Side-chain changes in a minibinder against a Rathayibacter S9 family peptidase

The target was an S9 family peptidase from an unclassified Rathayibacter, possibly just one domain of it.

Target sequence: MSTAADRNLWGVTFADDGDTFYATAASGSRTWLVRGSMSARTMTAIHDTAECPSLSPDETRVAYKKDVGDGVPDWRIAVLDLASDVETVLPEERSVDNQVAWLDDGTLLYGLPREGAAGDTDVWSIPADGSGGPELYLEHAWSPSIVRG

Starting binder sequence: MRVIIYYLDEVPEEVRELAEEFRREYRGIPPESPLFFFMFIFTAYQLQKRGYNAFLRQRGDELRLYITR

Here is the predicted structure of the unmutated complex.
Amino acid sequence: MSTAADRNLWGVTFADDGDTFYATAASGSRTWLVRGSMSARTMTAIHDTAECPSLSPDETRVAYKKDVGDGVPDWRIAVLDLASDVETVLPEERSVDNQVAWLDDGTLLYGLPREGAAGDTDVWSIPADGSGGPELYLEHAWSPSIVRG
Amino acid sequence: MRVIIYYLDEVPEEVRELAEEFRREYRGIPPESPLFFFMFIFTAYQLQKRGYNAFLRQRGDELRLYITR
């Protein structure tokens, strides 16, 4: 067995320049975040075990899900500073298995299910620099992806 | 390499034309080429401008392009 016939690419996000992009690549059991340029025709892996990138409005940071589980998936929010390549895992300890969105350059929004209420969710906010924990943002709301404006 | 297009939602004619252009362009790109994924990235960009998302999955000799809202 020797083929690279199991290749996947999804979650494509473009910067405002219409040239720089981020995406999730996967093969086998491995995933990674890629960054590329359409004009230069380059694509480079920039982080392992990262999925579903969301570029900040000022384009200085990328937020994504990071699996920190040990045999059972357990998703954290992480933020990568694009100039320094420093990753910060945010102090939200509940598993966030959905798309994270930027409210502004410093604040992320994400949904979590309400404990004991199947099908009901709330939207939470968290500082993107890791300086603080989650705060309830909007009750009985289902998706932060439409908040991005 | 066999390209299969899956429309997961109803799409307008111009989206269908983009998907068919993707299929045609891949006929000239070997899977080992560094350009192999850039045709998908370009198509994904064009679809995003029209409000659609795209997934690419390669399974053996099939290249599957999924298009959804």

All structures and binding effects here were computed, so none should be taken as an experimental result.

The first design made F40L+I41V in the binder's second helix. Phe40 had rested against target Leu9 and Val12, and Ile41 against those plus Phe14, Phe21 and Met38. The predicted binding outlook was negative relative to the parent, meaning the best design so far. The variant could not be placed reliably on the target. Shrinking both side chains may have left this hydrophobic patch underfilled, though neither change could be blamed alone.

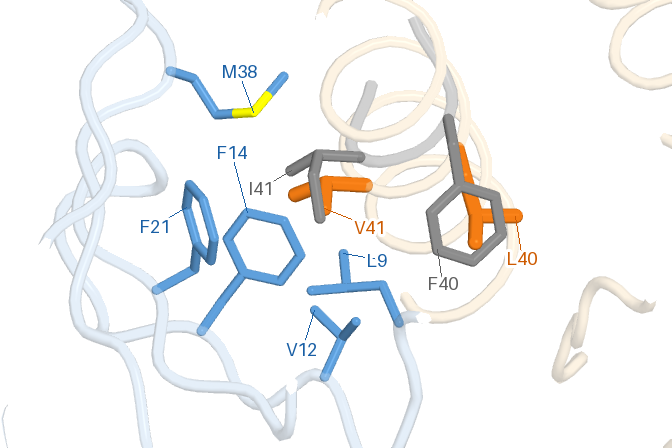
F40L+I41V, with old side chains in gray, new ones in orange, and target Leu9, Val12, Phe14, Phe21 and Met38 in blue. The close-ups each come from a single predicted structure, whose polar contacts are dashed; the text counts only contacts that most of the models share.

F37Q replaced a ring on the same helix that lay against target Arg7, Leu9 and Met43. Compared with the parent, the computed binding outcome was a loss. No trustworthy complex emerged, perhaps because a polar amide was a poor partner for the leucine and methionine.

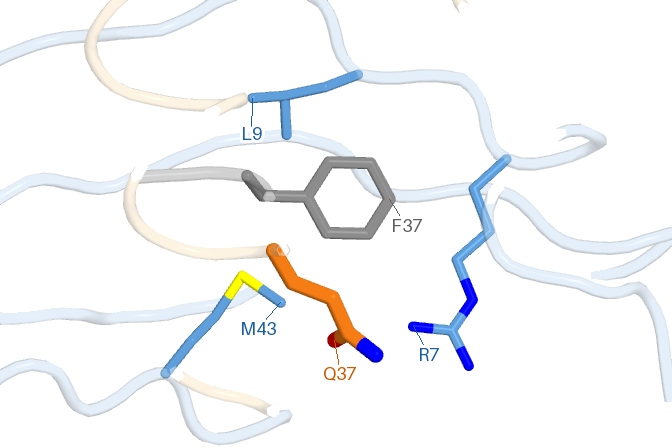
F37Q beside target Arg7, Leu9 and Met43.

I41L moved the branch point of binder Ile41, which touched target Leu9, Val12, Phe14, Phe21 and Met38. Predicted affinity was essentially unaltered, and the parent stayed. Leucine kept all those partners except Phe14, suggesting that the patch could accept another aliphatic shape of similar size.

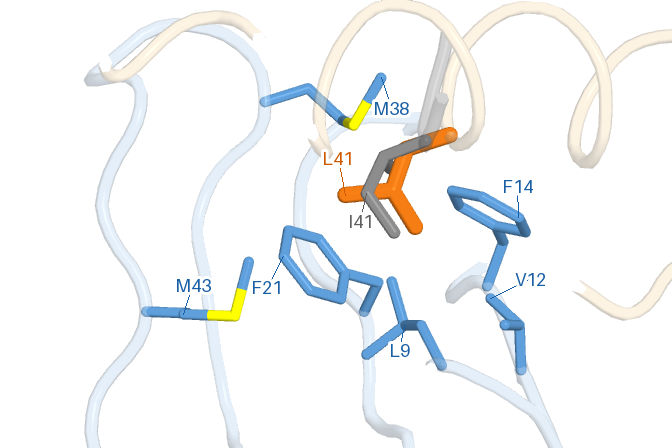
I41L among target Leu9, Val12, Phe14, Phe21 and Met38.

F37P+I41M changed both the binder ring facing target Arg7, Leu9 and Met43 and the isoleucine in the patch around target Val12 and Phe21. Carrying this pair, the binder was predicted to bind more strongly, and it became the parent. Pro37 touched target Met43, while Met41 reached target Leu9, Val12, Phe21 and Met38. Binder Leu56 and Leu63 also settled against target Arg7. Proline often fits near the start of a helix and methionine adapts to uneven surfaces, but their contributions were not separated.

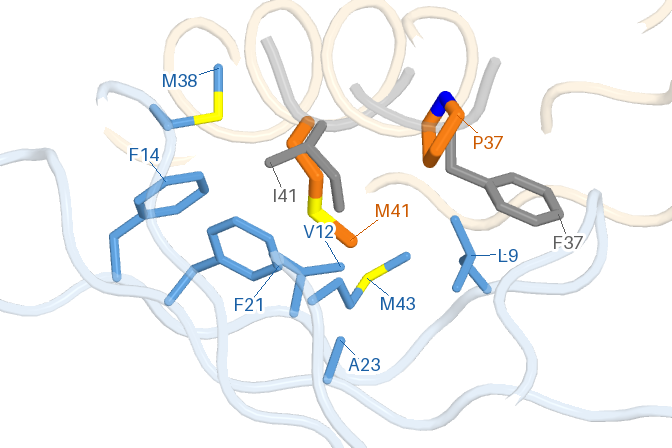
F37P+I41M with target Leu9, Val12, Phe21, Met38 and Met43.

A54I enlarged an alanine on the binder's second strand that only grazed target Val12. It improved modelled binding and was kept. Ile54 itself merely brushed target Leu9 and Trp10, although binder Leu56 gained packing against that leucine. Direct contacts explained little, but isoleucine's preference for strands may have helped.

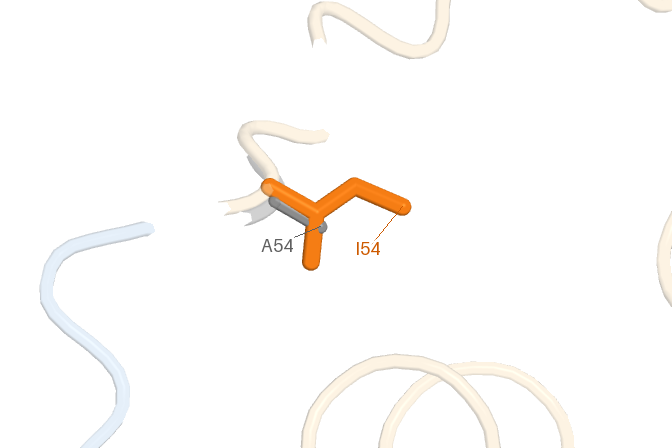
A54I, with no target residue near enough to be drawn.

F55S exchanged the neighboring binder ring, which leaned on target Trp10, for a small polar side chain. The prediction marked it as affinity-enhancing, and it was carried forward. Ser55 still touched the tryptophan, while binder Leu56 lost its packing on target Leu9. A ring was apparently unnecessary here, but the contacts did not explain the gain.

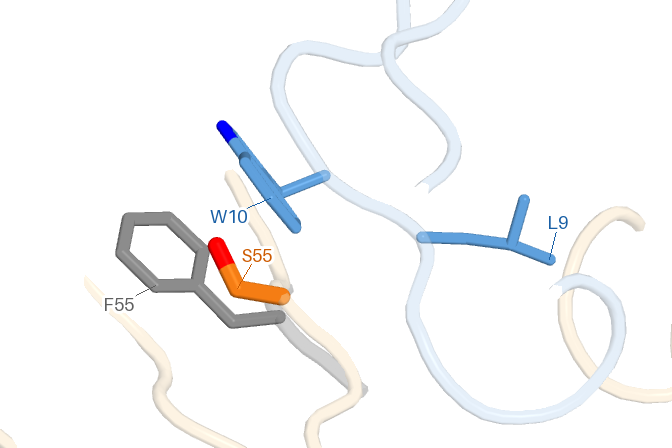
F55S near target Leu9 and Trp10.

F36V+Y45F altered binder Phe36, which lay against target Asp6 and Arg7, and binder Tyr45, which covered target Phe14 and Gly18. The computed binding outlook was about neutral, so neither change was adopted. Val36 hardly reached target Arg7, but binder Ser33 and Pro37 picked up contacts with it. Phe45 kept the tyrosine's partners and added target Met38. Small gains and losses may have cancelled.

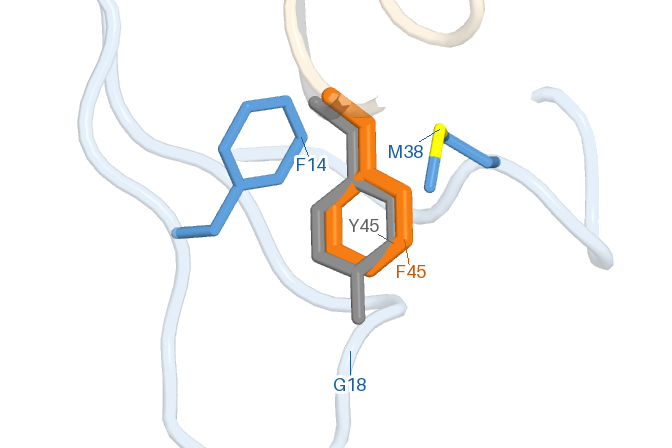
Y45F, from F36V+Y45F, with target Phe14, Gly18 and Met38.

In F38M+A44S, the outgoing Phe38 had touched target Phe21, Met38, Arg41 and Thr42, and Ala44 had touched target Val12. Against the parent, the predicted binding outcome was a gain, and both changes were kept. The binder's new Met38 held the ring's partners except Thr42, and Ser44 met target Phe14. Binder Gln48 moved its hydrogen bond from the backbone of target Phe14 to that of Val12. A flexible methionine may have let the helix seat better, though the serine could equally have contributed.

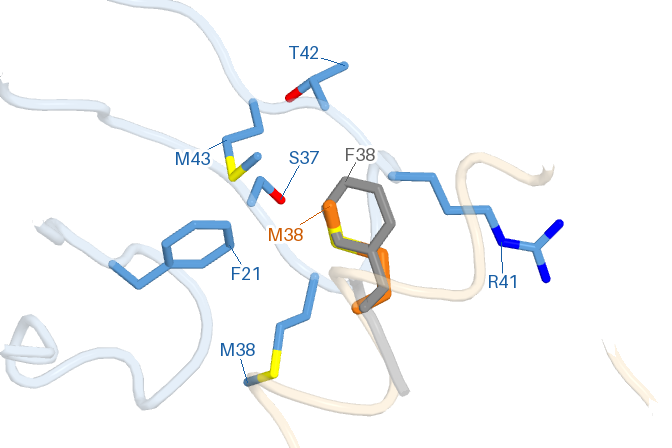
F38M, from F38M+A44S, with target Phe21, Met38, Arg41 and Thr42.

Y45F, now alone, removed the hydroxyl from the binder ring over target Phe14 and Gly18. Modelled affinity was about unchanged, and tyrosine stayed. Phe45 touched the same residues, so the hydroxyl probably added little.

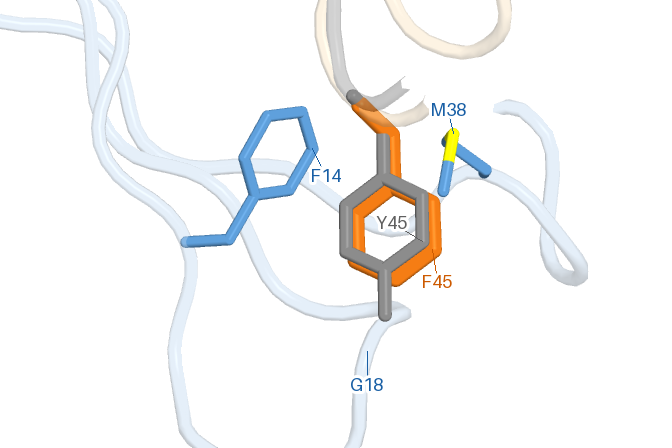
Y45F beside target Phe14, Gly18 and Met38.

P37R put a long, charged side chain where binder Pro37 met target Asp6 and Met43. With it, the binder's predicted interaction was far weaker than the parent's. No dependable binding arrangement was found. Although the aspartate offered an opposite charge, arginine may have been too bulky and polar for the space beside the methionine.

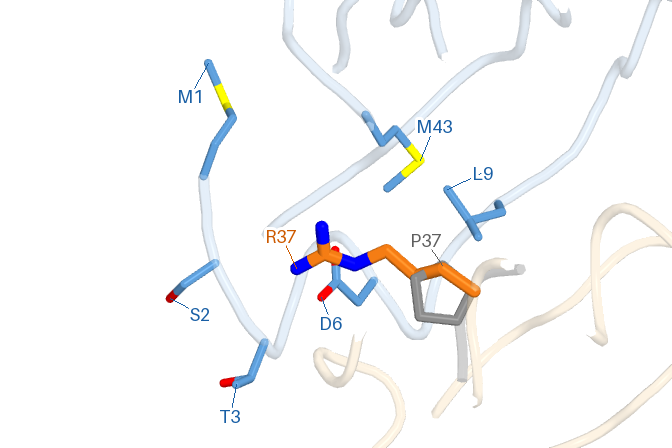
P37R laid onto the parent's pose, near target Thr3, Asp6, Leu9 and Met43.

Y45L swapped the binder ring on target Phe14 and Gly18 for an aliphatic side chain. It had no appreciable effect on predicted binding and was not kept. Leu45 held on to the phenylalanine but lost the glycine. Together with Y45F, this suggested that hydrophobic contact with target Phe14 was enough, aromatic or not.

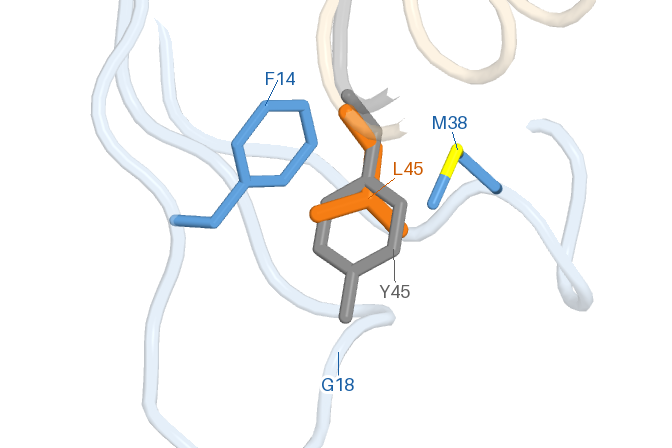
Y45L with target Phe14, Gly18 and Met38.

Q48S+R57V changed both helix and strand. Binder Gln48 had hydrogen-bonded to the backbone of target Val12 and touched Phe14, while binder Arg57 had lain against target Trp10. The pair was predicted to be strongly affinity-reducing. Its position on the target was uncertain. Serine was probably too short for the hydrogen bond, and valine could not stretch along a tryptophan as arginine can, but either loss might have dominated.

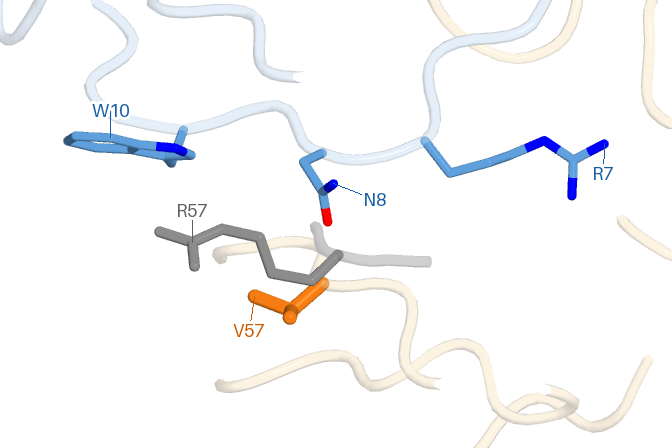
R57V, from Q48S+R57V, near target Arg7, Asn8 and Trp10.

M38I introduced a branch at binder Met38, which nestled against target Phe21, Met38 and Arg41. The predicted binding outlook was strongly negative. Ile38 touched the same residues, so the contacts offered no clear cause. Since phenylalanine and methionine had both been accommodated, branching right next to the helix backbone may have been the problem.

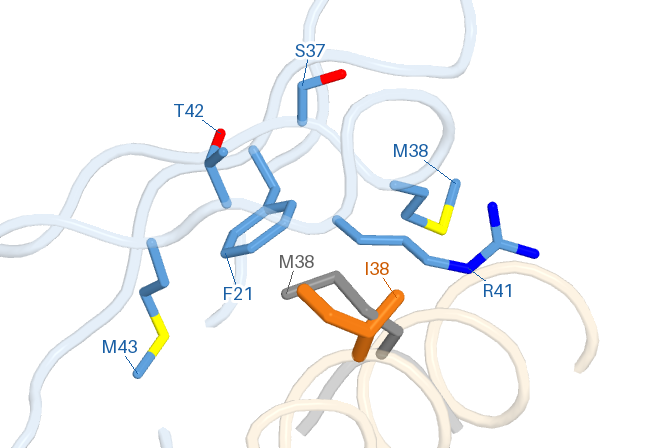
M38I on the binder, facing target Phe21, Met38 and Arg41.

L35F placed a ring where binder Leu35 leaned on target Arg41. Relative to the parent, the computed binding outcome was a large loss. Phe35 still touched the arginine, and no contact disappeared elsewhere. The rigid ring may have fitted awkwardly, but the contacts left the drop unexplained.

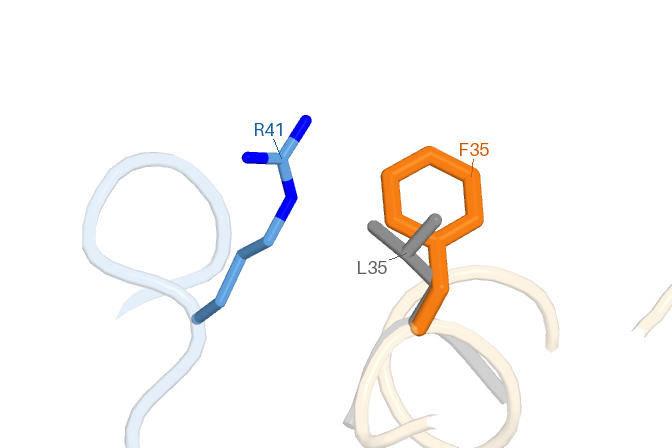
L35F next to target Arg41.

L35D gave that same binder position, where leucine touched target Arg41, a negative charge. Predicted affinity improved, and this design became the parent. Asp35 formed a salt bridge with the arginine, and binder Tyr45 gained contact with target Met38. Pairing with the charge probably suited this site better than covering it with either leucine or phenylalanine.

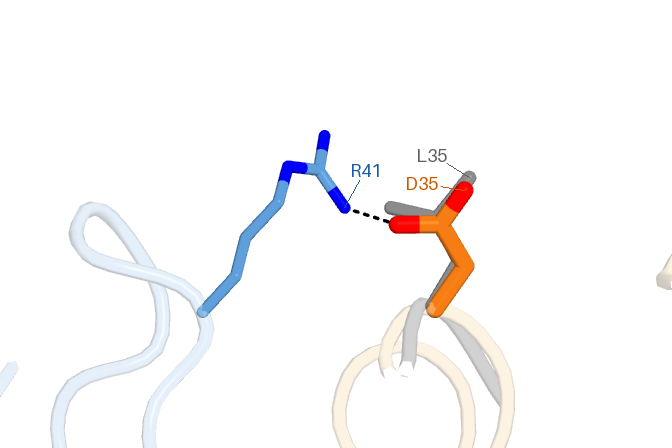
L35D next to target Arg41.

P37Y+Y45F replaced binder Pro37, against target Asp6 and Met43, and binder Tyr45, against target Phe14, Gly18 and Met38. Carrying both, the binder was expected to hold the target far more weakly than the parent did. Tyr37 reached target Arg7, Leu9 and Met43, much as the original phenylalanine had, while binder Met1 and Leu56 lost their packing on that arginine. Phe45 lost target Met38. Because Y45F alone had been neutral in an earlier parent, P37Y was the likelier cause, perhaps by disturbing the arrangement around the arginine.

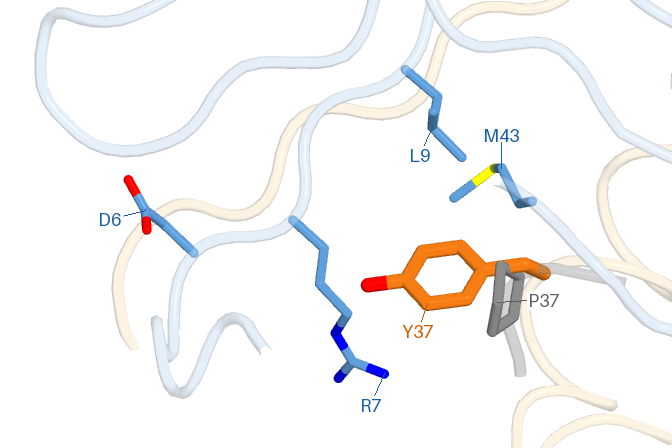
P37Y, from P37Y+Y45F, with target Asp6, Arg7, Leu9 and Met43.

L56F enlarged binder Leu56, whose side chain touched target Arg7 and whose backbone hydrogen-bonded to that of target Leu9. It greatly weakened predicted binding. The complex could no longer be modelled with confidence, possibly because the ring crowded the interface and disrupted the strand pairing.

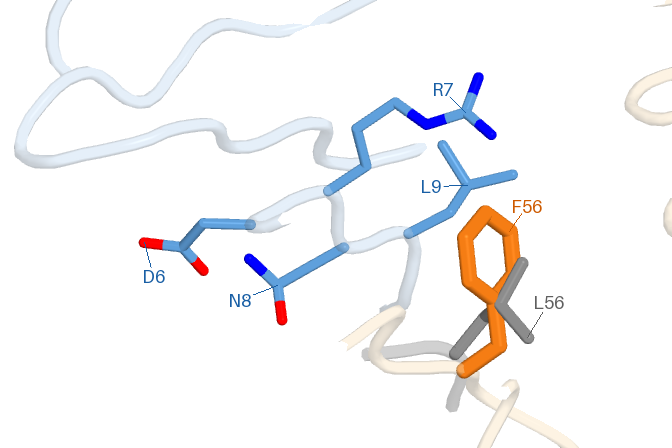
L56F near target Asp6, Arg7, Asn8 and Leu9.

The best design overall was the one produced by L35D, carrying L35D+F37P+F38M+I41M+A44S+A54I+F55S. Its predicted binding was far better than the starting binder's, and its interface was modelled with confidence.

Final binder sequence: MRVIIYYLDEVPEEVRELAEEFRREYRGIPPESPDFPMMFMFTSYQLQKRGYNISLRQRGDELRLYITR

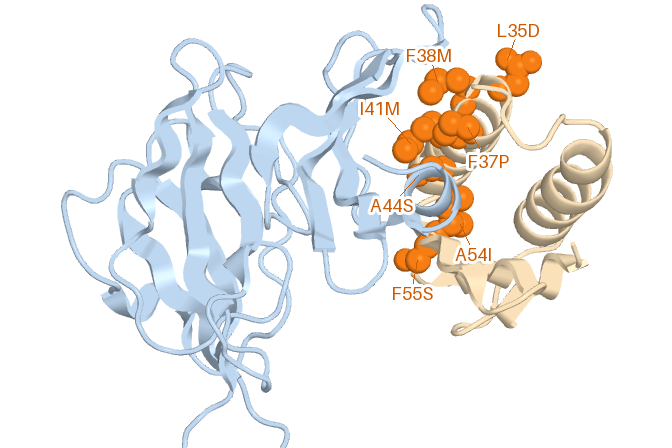
The whole final complex, with the target in pale blue, the binder in pale orange, and side chains that differ from the start as orange spheres.

For this target, the predictions favored a helix covering the hydrophobic patch of Leu9, Val12, Phe14, Phe21 and Met38, alongside a strand pairing with the target backbone at Arg7 and Leu9. On the binder helix, that meant substantial nonpolar side chains in Met38, Phe40 and Met41, a compact Pro37 by target Met43, and an acidic Asp35 facing target Arg41. Binder position 45 accepted tyrosine, phenylalanine or leucine, while the small Ser44 and the backbone-binding Gln48 were supported only by paired changes. On the binder strand, the favored residues were Leu56 and Gln58 against target Arg7, Arg57 along target Trp10, and, for less clear reasons, Ile54 and Ser55.

The predictions argued against phenylalanine at binder positions 35 and 56, isoleucine at 38, and glutamine, arginine or probably tyrosine at 37. They also disfavored shortening the side chains at 40 and 41 together, or at 48 and 57 together.